Mutations in a minibinder against an archaeal Mrr domain protein

The target was a restriction endonuclease type IV Mrr domain-containing protein from Archaea.

Target sequence: MDVLKFHNPNEFPYEAFVERRVSEHFQNAGYEVSTEIAFLDLHFKSAGKGGEWRIECKGETSSIGVDFNTGIGQILKRMDDENSNYALALPETQKFRRQTKQIPPAVRKKLKLYWIWVNEKGDIKIENP

Starting binder sequence: DEEEDEDDANNRLFMQFYLLLARAPSSSDAARSMIKFVEKNKKGASKKARQAIKSMVPFVIRWVRREARESGEEVSEEELALIRELERLLEAQ

Predicted complex (target, then binder):
């Protein structure tokens, strides 16, 4: 039996919570939601000359390791615009901190991949490549 | 290997990909390594393994093109050959 079955999926550390807080963060910063890219969790465009963000969100599941790498794959497939910022948004837990260590700093620089951490209070921390 | 869980195989492929990127001194070296990686893993690949590879190959192709652009040079014949081979392998997935 999956313990997640008995928890509110809209709360930390589940994917819906992560997605909601990230969306709120970018919209409060003046970005507009875009649906131009199919199957991408979140796509934001700055109203001005600002950047574009393409974000996959992950939350805690019974298979965090597989879900983490699937998330990387989803981002890799969409990395077709060098002027966009690409991120994986994750709940700030020891489990996800451990998962990100699969990707050494040198590899992360080659991927040009941001981490977006969402803590239990819903605070956002963006970790540059 | 049919004994390996599809999820474990997927994680192994991503770990191998991260190591491939870590060891590559250039995008061209990464492309050469990626060609060998795809060839090694294509026979008998599960659907999930093929999807993992499909996610990785385009990144390497774009990296080769980006490095050429950043150097201010046209993409070389060698780089084009690497890109064409990767594109052929991607379509075969």
């Amino acid at each position: 039996m999956d313990v997640l079955k008995f928890h509110n999926p809209n709360e930390f550390p589940y994917e819906a919570f992560v997605e909601r807080r990230v969306s709120e963060h970018f919209q409060n910063a003046g970005y507009e939601v875009s649906t131009e890219i199919a199957f991408l969790d979140l796509h934001f465009k700055s109203a001005g000359k600002g950047g574009e963000w393409r974000i996959e969100c992950k939350g805690e599941t019974s298979s965090i390791g597989v879900d983490f790498n699937t998330g990387i794959g989803q981002i890799l497939k969409r990395m077709d615009d060098e002027n966009s910022n690409y991120a994986l948004a994750l709940p700030e837990t020891q489990k996800f901190r451990r998962q990100t260590k699969q990707i050494p700093p040198a590899v992360r620089k080659k991927l040009k991949l941001y981490w977006i951490w969402v803590n239990e209070k819903g605070d956002i921390k963006i970790e540059n490549p | 290997d049919e004994e390996e869980d599809e999820d474990d195989a997927n994680n192994r492929l991503f770990m191998q990909f991260y190591l491939l990127l870590a060891r590559a001194p250039s995008s061209s070296d990464a492309a050469r390594s990626m060609i060998k990686f795809v060839e090694k893993n294509k026979k008998g690949a599960s659907k999930k393994a093929r999807q993992a590879i499909k996610s990785m190959v385009p990144f390497v192709i774009r990296w080769v093109r980006r490095e050429a652009r950043e150097s201010g040079e046209e993409v070389s014949e060698e780089e084009l050959a690497l890109i064409r081979e990767l594109e052929r392998l991607l379509e075969a997935q």

All structures and outcomes described here were predicted by computation, and none was checked by experiment.

1. The first mutant carried F59M. F59, in helix 3 of the binder, rested against target L76, M79 and L111. The mutation was predicted to be severely damaging, and the starting sequence remained the working design. The mutant could not be placed reliably on the target. Methionine is hydrophobic but slender and flexible, so this nonpolar patch probably needed the broad, rigid face of a ring.

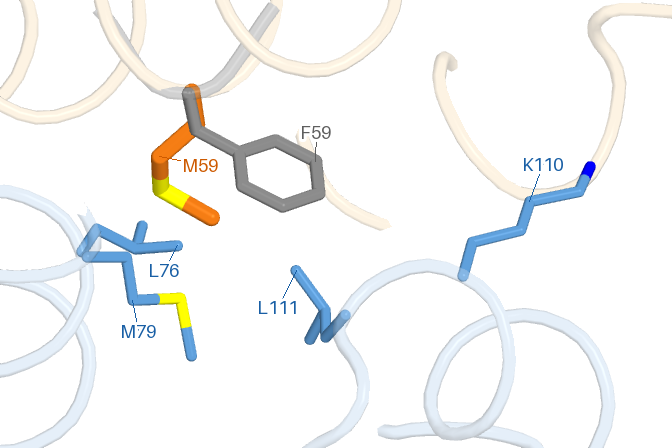
F59M overlaid on the earlier design's pose near target L76, M79, K110 and L111, with the old side chain in gray, the new one in orange and target residues in blue. Only one of the repeated predictions is pictured each time, with dashes for its possible hydrogen bonds; some don't hold up in repeat predictions, and the text doesn't count them.

2. M56I/R69F changed two residues in helix 3. M56 only grazed target L76, while R69 formed a salt bridge with target E82. The pair was predicted to weaken binding and was set aside. I56 still grazed L76, and F69 found no lasting partner. Binder Y18 lost contact with target Q102, and its hydrogen bond to target N69 gave way to one from binder N10. The lost charge pair or the β-branched isoleucine in a helix could have contributed, but this mutant did not separate them.

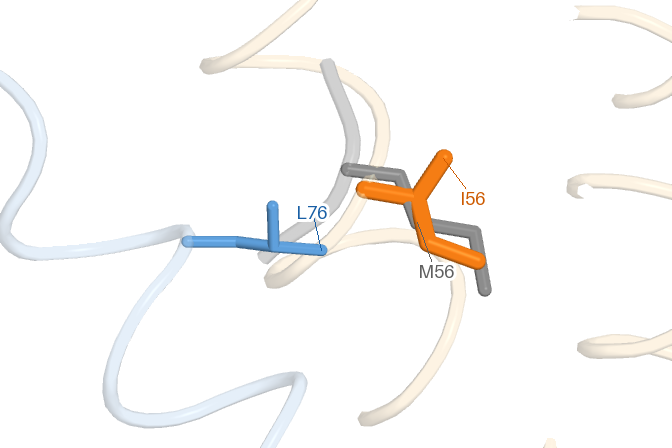
M56I beside target L76.

3. F17L altered a helix 1 residue that lay against target L76. The result was a large predicted loss, and the working design stayed unchanged. No dependable binding arrangement emerged. Leucine kept the hydrophobic character, which suggested that the reach or flat shape of phenylalanine mattered here.

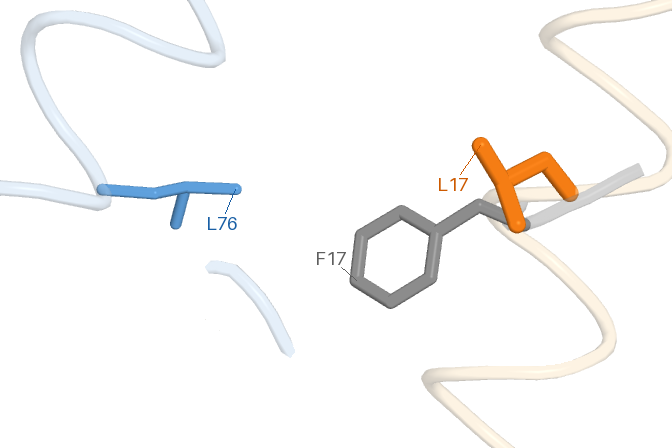
F17L beside target L76.

4. In A22Y/A81G, A22 of helix 1 had only marginal contact with target V107 and K110, and A81 of helix 4 had no persistent contact with the target. This combination was predicted to be advantageous and became the working design. Y22 lay against target P104, A106 and V107, while G81 remained out of contact. A ring covering nonpolar surface that alanine could hardly reach was a plausible explanation, although neither mutation was examined alone.

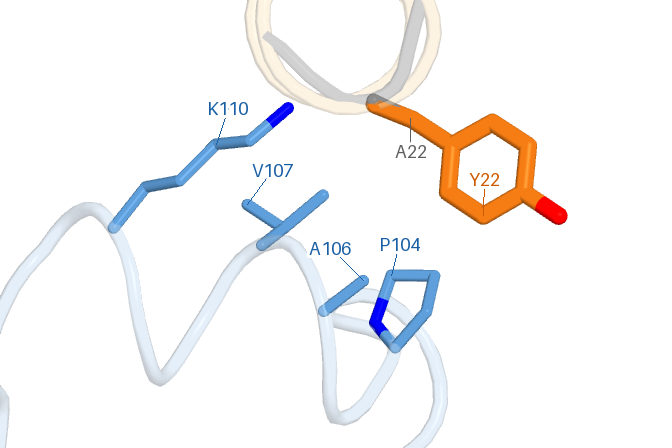
A22Y with target P104, A106, V107 and K110.

5. Q51G/R69A shortened two side chains in helix 3. Q51 had no regular partner on the target, and R69 made the salt bridge to target E82. The changes were predicted to be tolerated, with no clear gain, and were not carried forward. Neither new residue engaged the target. The salt bridge therefore seemed dispensable, perhaps because water competes well for such charges, and its removal alone was an unlikely explanation for mutant 2.

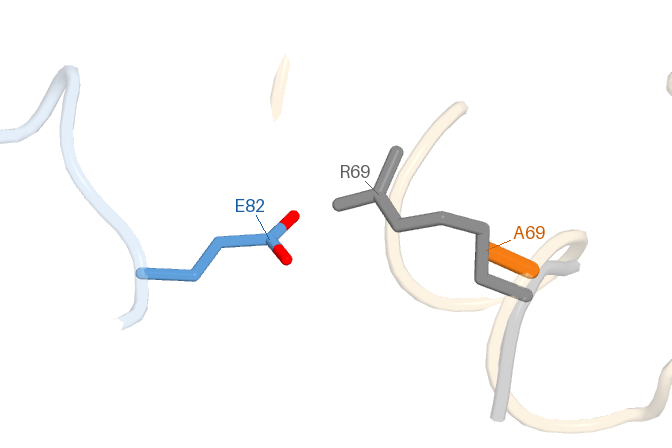
R69A near target E82.

6. R66G removed a helix 3 arginine whose positive charge sat close to that of target K112. It was predicted to weaken binding greatly and was discarded. The mutant's position on the target became uncertain. Relief of charge repulsion should have helped, so that contact did not explain the result. Glycine may have loosened this part of the helix, or the long arginine side chain may have supplied useful packing.

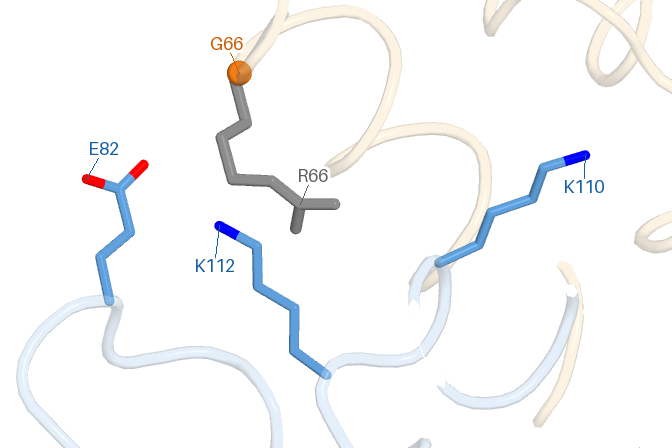
R66G overlaid on the earlier design's pose, with target E82, K110 and K112.

7. F14G stripped the side chain from a helix 1 position that covered target N69, I72 and G73. A large loss was predicted, so F14 was retained. No well-defined complex was obtained. Because target G73 has no side chain, a ring can lie close against the helix there. Glycine probably left that surface uncovered while also making the binder helix more flexible.

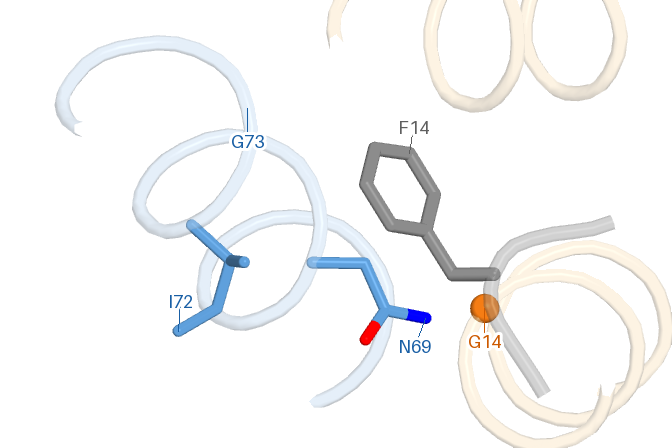
F14G with target N69, I72 and G73.

8. Y18N replaced a helix 1 tyrosine that hydrogen-bonded to target N69 and contacted target I72, Q102 and I103. This mutation was predicted to be highly damaging and was dropped. The modelling did not settle on a trustworthy placement. Asparagine can form hydrogen bonds, but it was probably too short and polar to stand in for a ring spanning this partly hydrophobic surface.

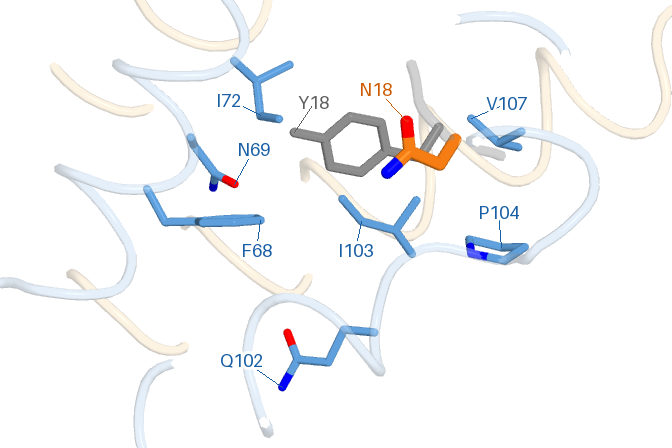
Y18N with target F68, N69, I72, Q102, I103, P104 and V107.

9. D7N/A24L combined changes in helix 1 and the loop after it. D7 touched target V66, and the backbone of A24 hydrogen-bonded to target K110. Together they gave a large predicted loss, leaving the working design as it was. How the mutant would sit on the target was unclear. Leucine might have crowded the loop, or removing a negative charge near the start of helix 1 might have destabilized it. Neither mutation could be singled out.

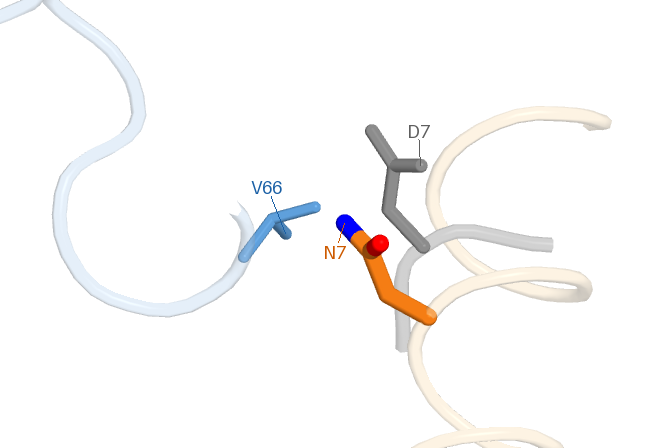
D7N overlaid on the earlier design's pose, beside target V66.

10. L21I exchanged one isomer for another in helix 1. L21 nestled against target V107 and L111, and its backbone hydrogen-bonded to target K110. The exchange was predicted to weaken binding and was not adopted. I21 kept V107 and the hydrogen bond, but its side chain met K110 in place of L111. Binder Y18 lost its contacts with target N69 and I72, and binder E70 approached the like-charged target E82. Branching closer to the backbone apparently spoiled the fit, which new hydrogen bonds from binder N10 and R62 did not make up for.

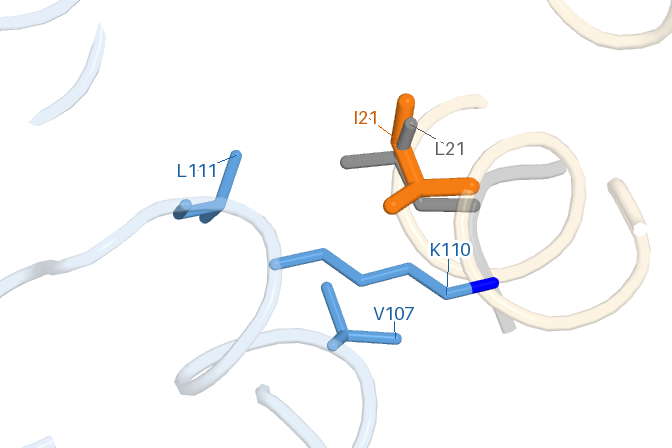
L21I with target V107, K110 and L111.

11. Y18I put an aliphatic residue in place of the tyrosine that reached target N69, I72, Q102 and I103. The prediction was a loss, though a smaller one than for Y18N, and tyrosine was kept. I18 contacted only target V107. Binder R66 gained a hydrogen bond to the backbone of target K110, but binder N11 and F14 lost contact with target V66 and G73, respectively. Taken together, the two substitutions suggested that hydrophobicity helped at position 18 and that a large ring served better still.

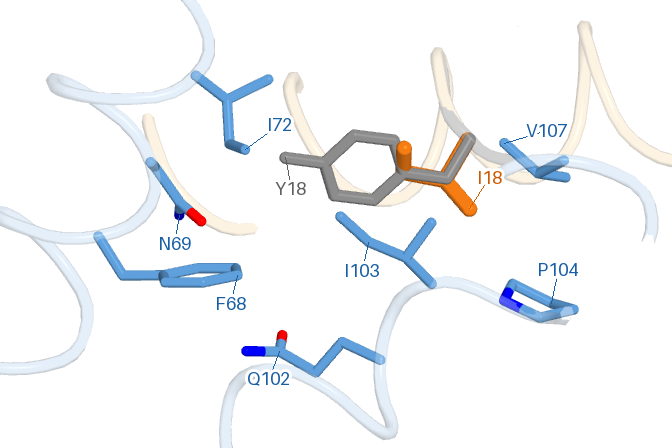
Y18I with target F68, N69, I72, Q102, I103, P104 and V107.

12. L21N introduced an amide where leucine met target V107 and L111 and made its backbone hydrogen bond to target K110. Binding was predicted to weaken sharply, and the mutation was rejected. No convincing docked structure resulted. Asparagine branches at the same carbon as leucine, but burying its polar group against hydrophobic residues was probably costly. Position 21 thus appeared to require nonpolar character first and the shape of leucine second.

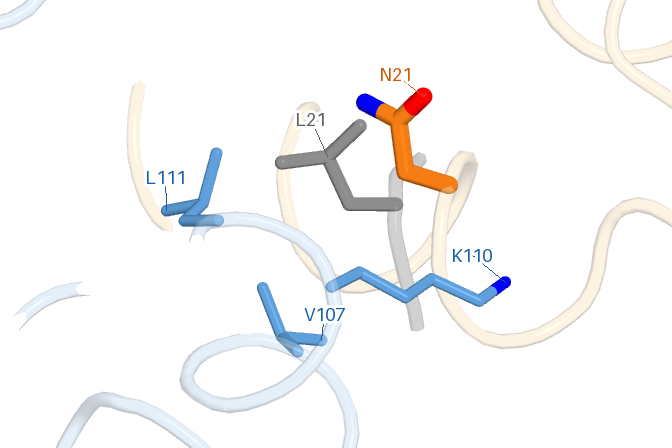
L21N with target V107, K110 and L111.

13. L21I/S55N paired the isoleucine substitution, at the contact with target V107, K110 and L111, with a change in helix 3, where S55 touched target G73 and K77. The pair was predicted to be damaging and was not kept. I21 again lost L111. N55 preserved both contacts of the serine and added a hydrogen bond between its backbone and that of K77, while binder F14 lost contact with G73. Since L21I alone had given a predicted loss, it could have accounted for this one, and S55N provided no evident rescue.

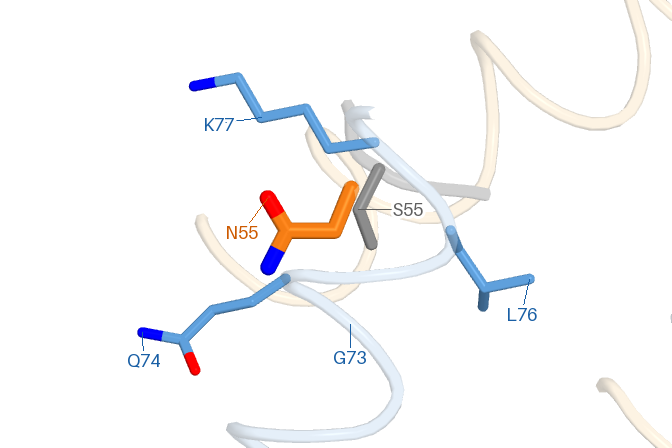
S55N with target G73, Q74, L76 and K77.

14. R62F replaced a helix 3 arginine that hydrogen-bonded to the backbone of target L76 and M79 and lay against target M79 and D80. The mutation was predicted to strengthen binding and joined A22Y/A81G in the working design. F62 extended along the target loop, touching M79, D80, D81 and E82. Binder P58 now met target K77, and binder N10 and R66 hydrogen-bonded to target N69 and the K110 backbone, respectively. Binder Y18 lost N69 and I72, and binder N11 lost target V66. Although the loop was acidic, a ring covering its methionine, backbone and side-chain carbons apparently suited it better than a flexible positive group.

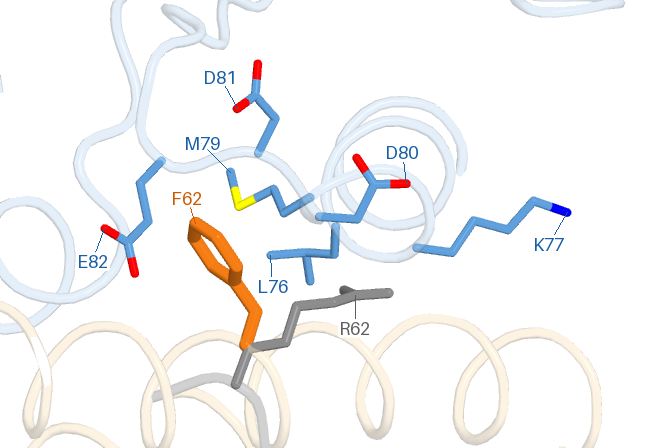
R62F with target L76, K77, M79, D80, D81 and E82.

15. F17L/R65K changed the helix 1 phenylalanine lying against target L76 and a helix 3 arginine that only brushed target E82. This mutant was predicted to be strongly damaging, so the working design stood. L17 scarcely reached L76, and K65 remained at the margin of E82. The shortened reach at position 17 was the likelier cause, because F17L alone had produced a large predicted loss in the starting design.

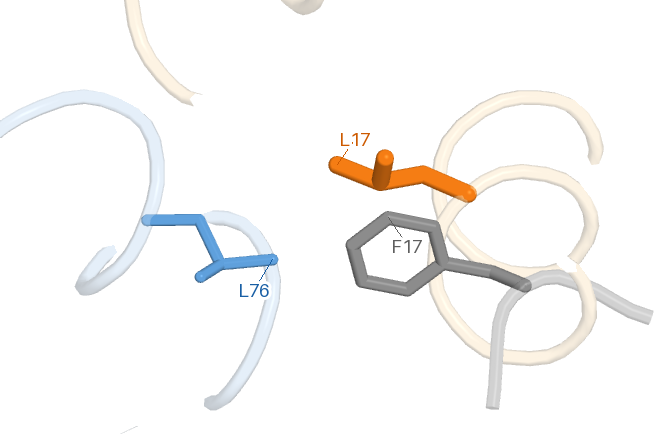
F17L beside target L76.

16. S55A removed the hydroxyl from a helix 3 serine that, in the working design, touched target G73. It was predicted to be tolerated, leaving binding about the same, and was not adopted. A55 maintained the G73 contact, although binder N10 lost its hydrogen bond to target N69 and binder P58 lost contact with target K77. The serine hydroxyl and these two contacts therefore seemed to contribute little.

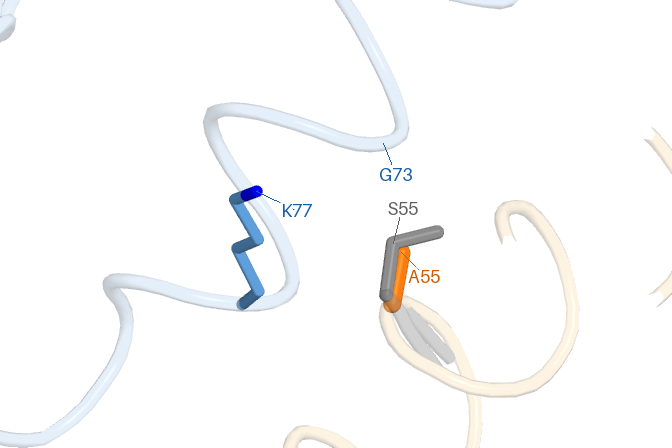
S55A with target G73 and K77.

The best design overall was mutant 14, which carried A22Y/R62F/A81G. It was predicted to bind better than the starting design, with a confidently modelled interface.

Final binder sequence: DEEEDEDDANNRLFMQFYLLLYRAPSSSDAARSMIKFVEKNKKGASKKARQAIKSMVPFVIFWVRREARESGEEVSEEELGLIRELERLLEAQ

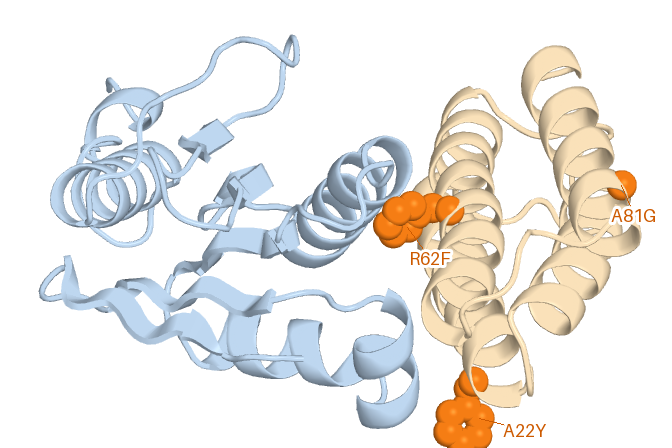
The whole final complex, with the target in pale blue, the binder in pale orange and side chains that differ from the start as orange spheres.

For this target, the predictions favored broad hydrophobic coverage from binder helices 1 and 3. They favored aromatic rings at binder positions 14 (over target N69, I72 and G73), 17 (on L76), 18 (near I103 and V107) and 59 (on L76, M79 and L111), with leucine at 21 against V107 and L111. Phenylalanine was preferred to arginine at 62, along the target loop from M79 to E82. Tyrosine at 22, over target P104, A106 and V107, was favored in combination with A81G. Serine and alanine served about equally at 55, and the salt bridge from binder R69 appeared optional.

The predictions argued against replacing the rings at 14, 17, 18 or 59 with smaller or more flexible side chains, against asparagine or isoleucine at 18 or 21, and against glycine in place of binder R66. They also disfavored D7N/A24L and M56I/R69F as pairs. Overall, they favored close-fitting nonpolar side chains over the preservation of any one hydrogen bond or charge pair.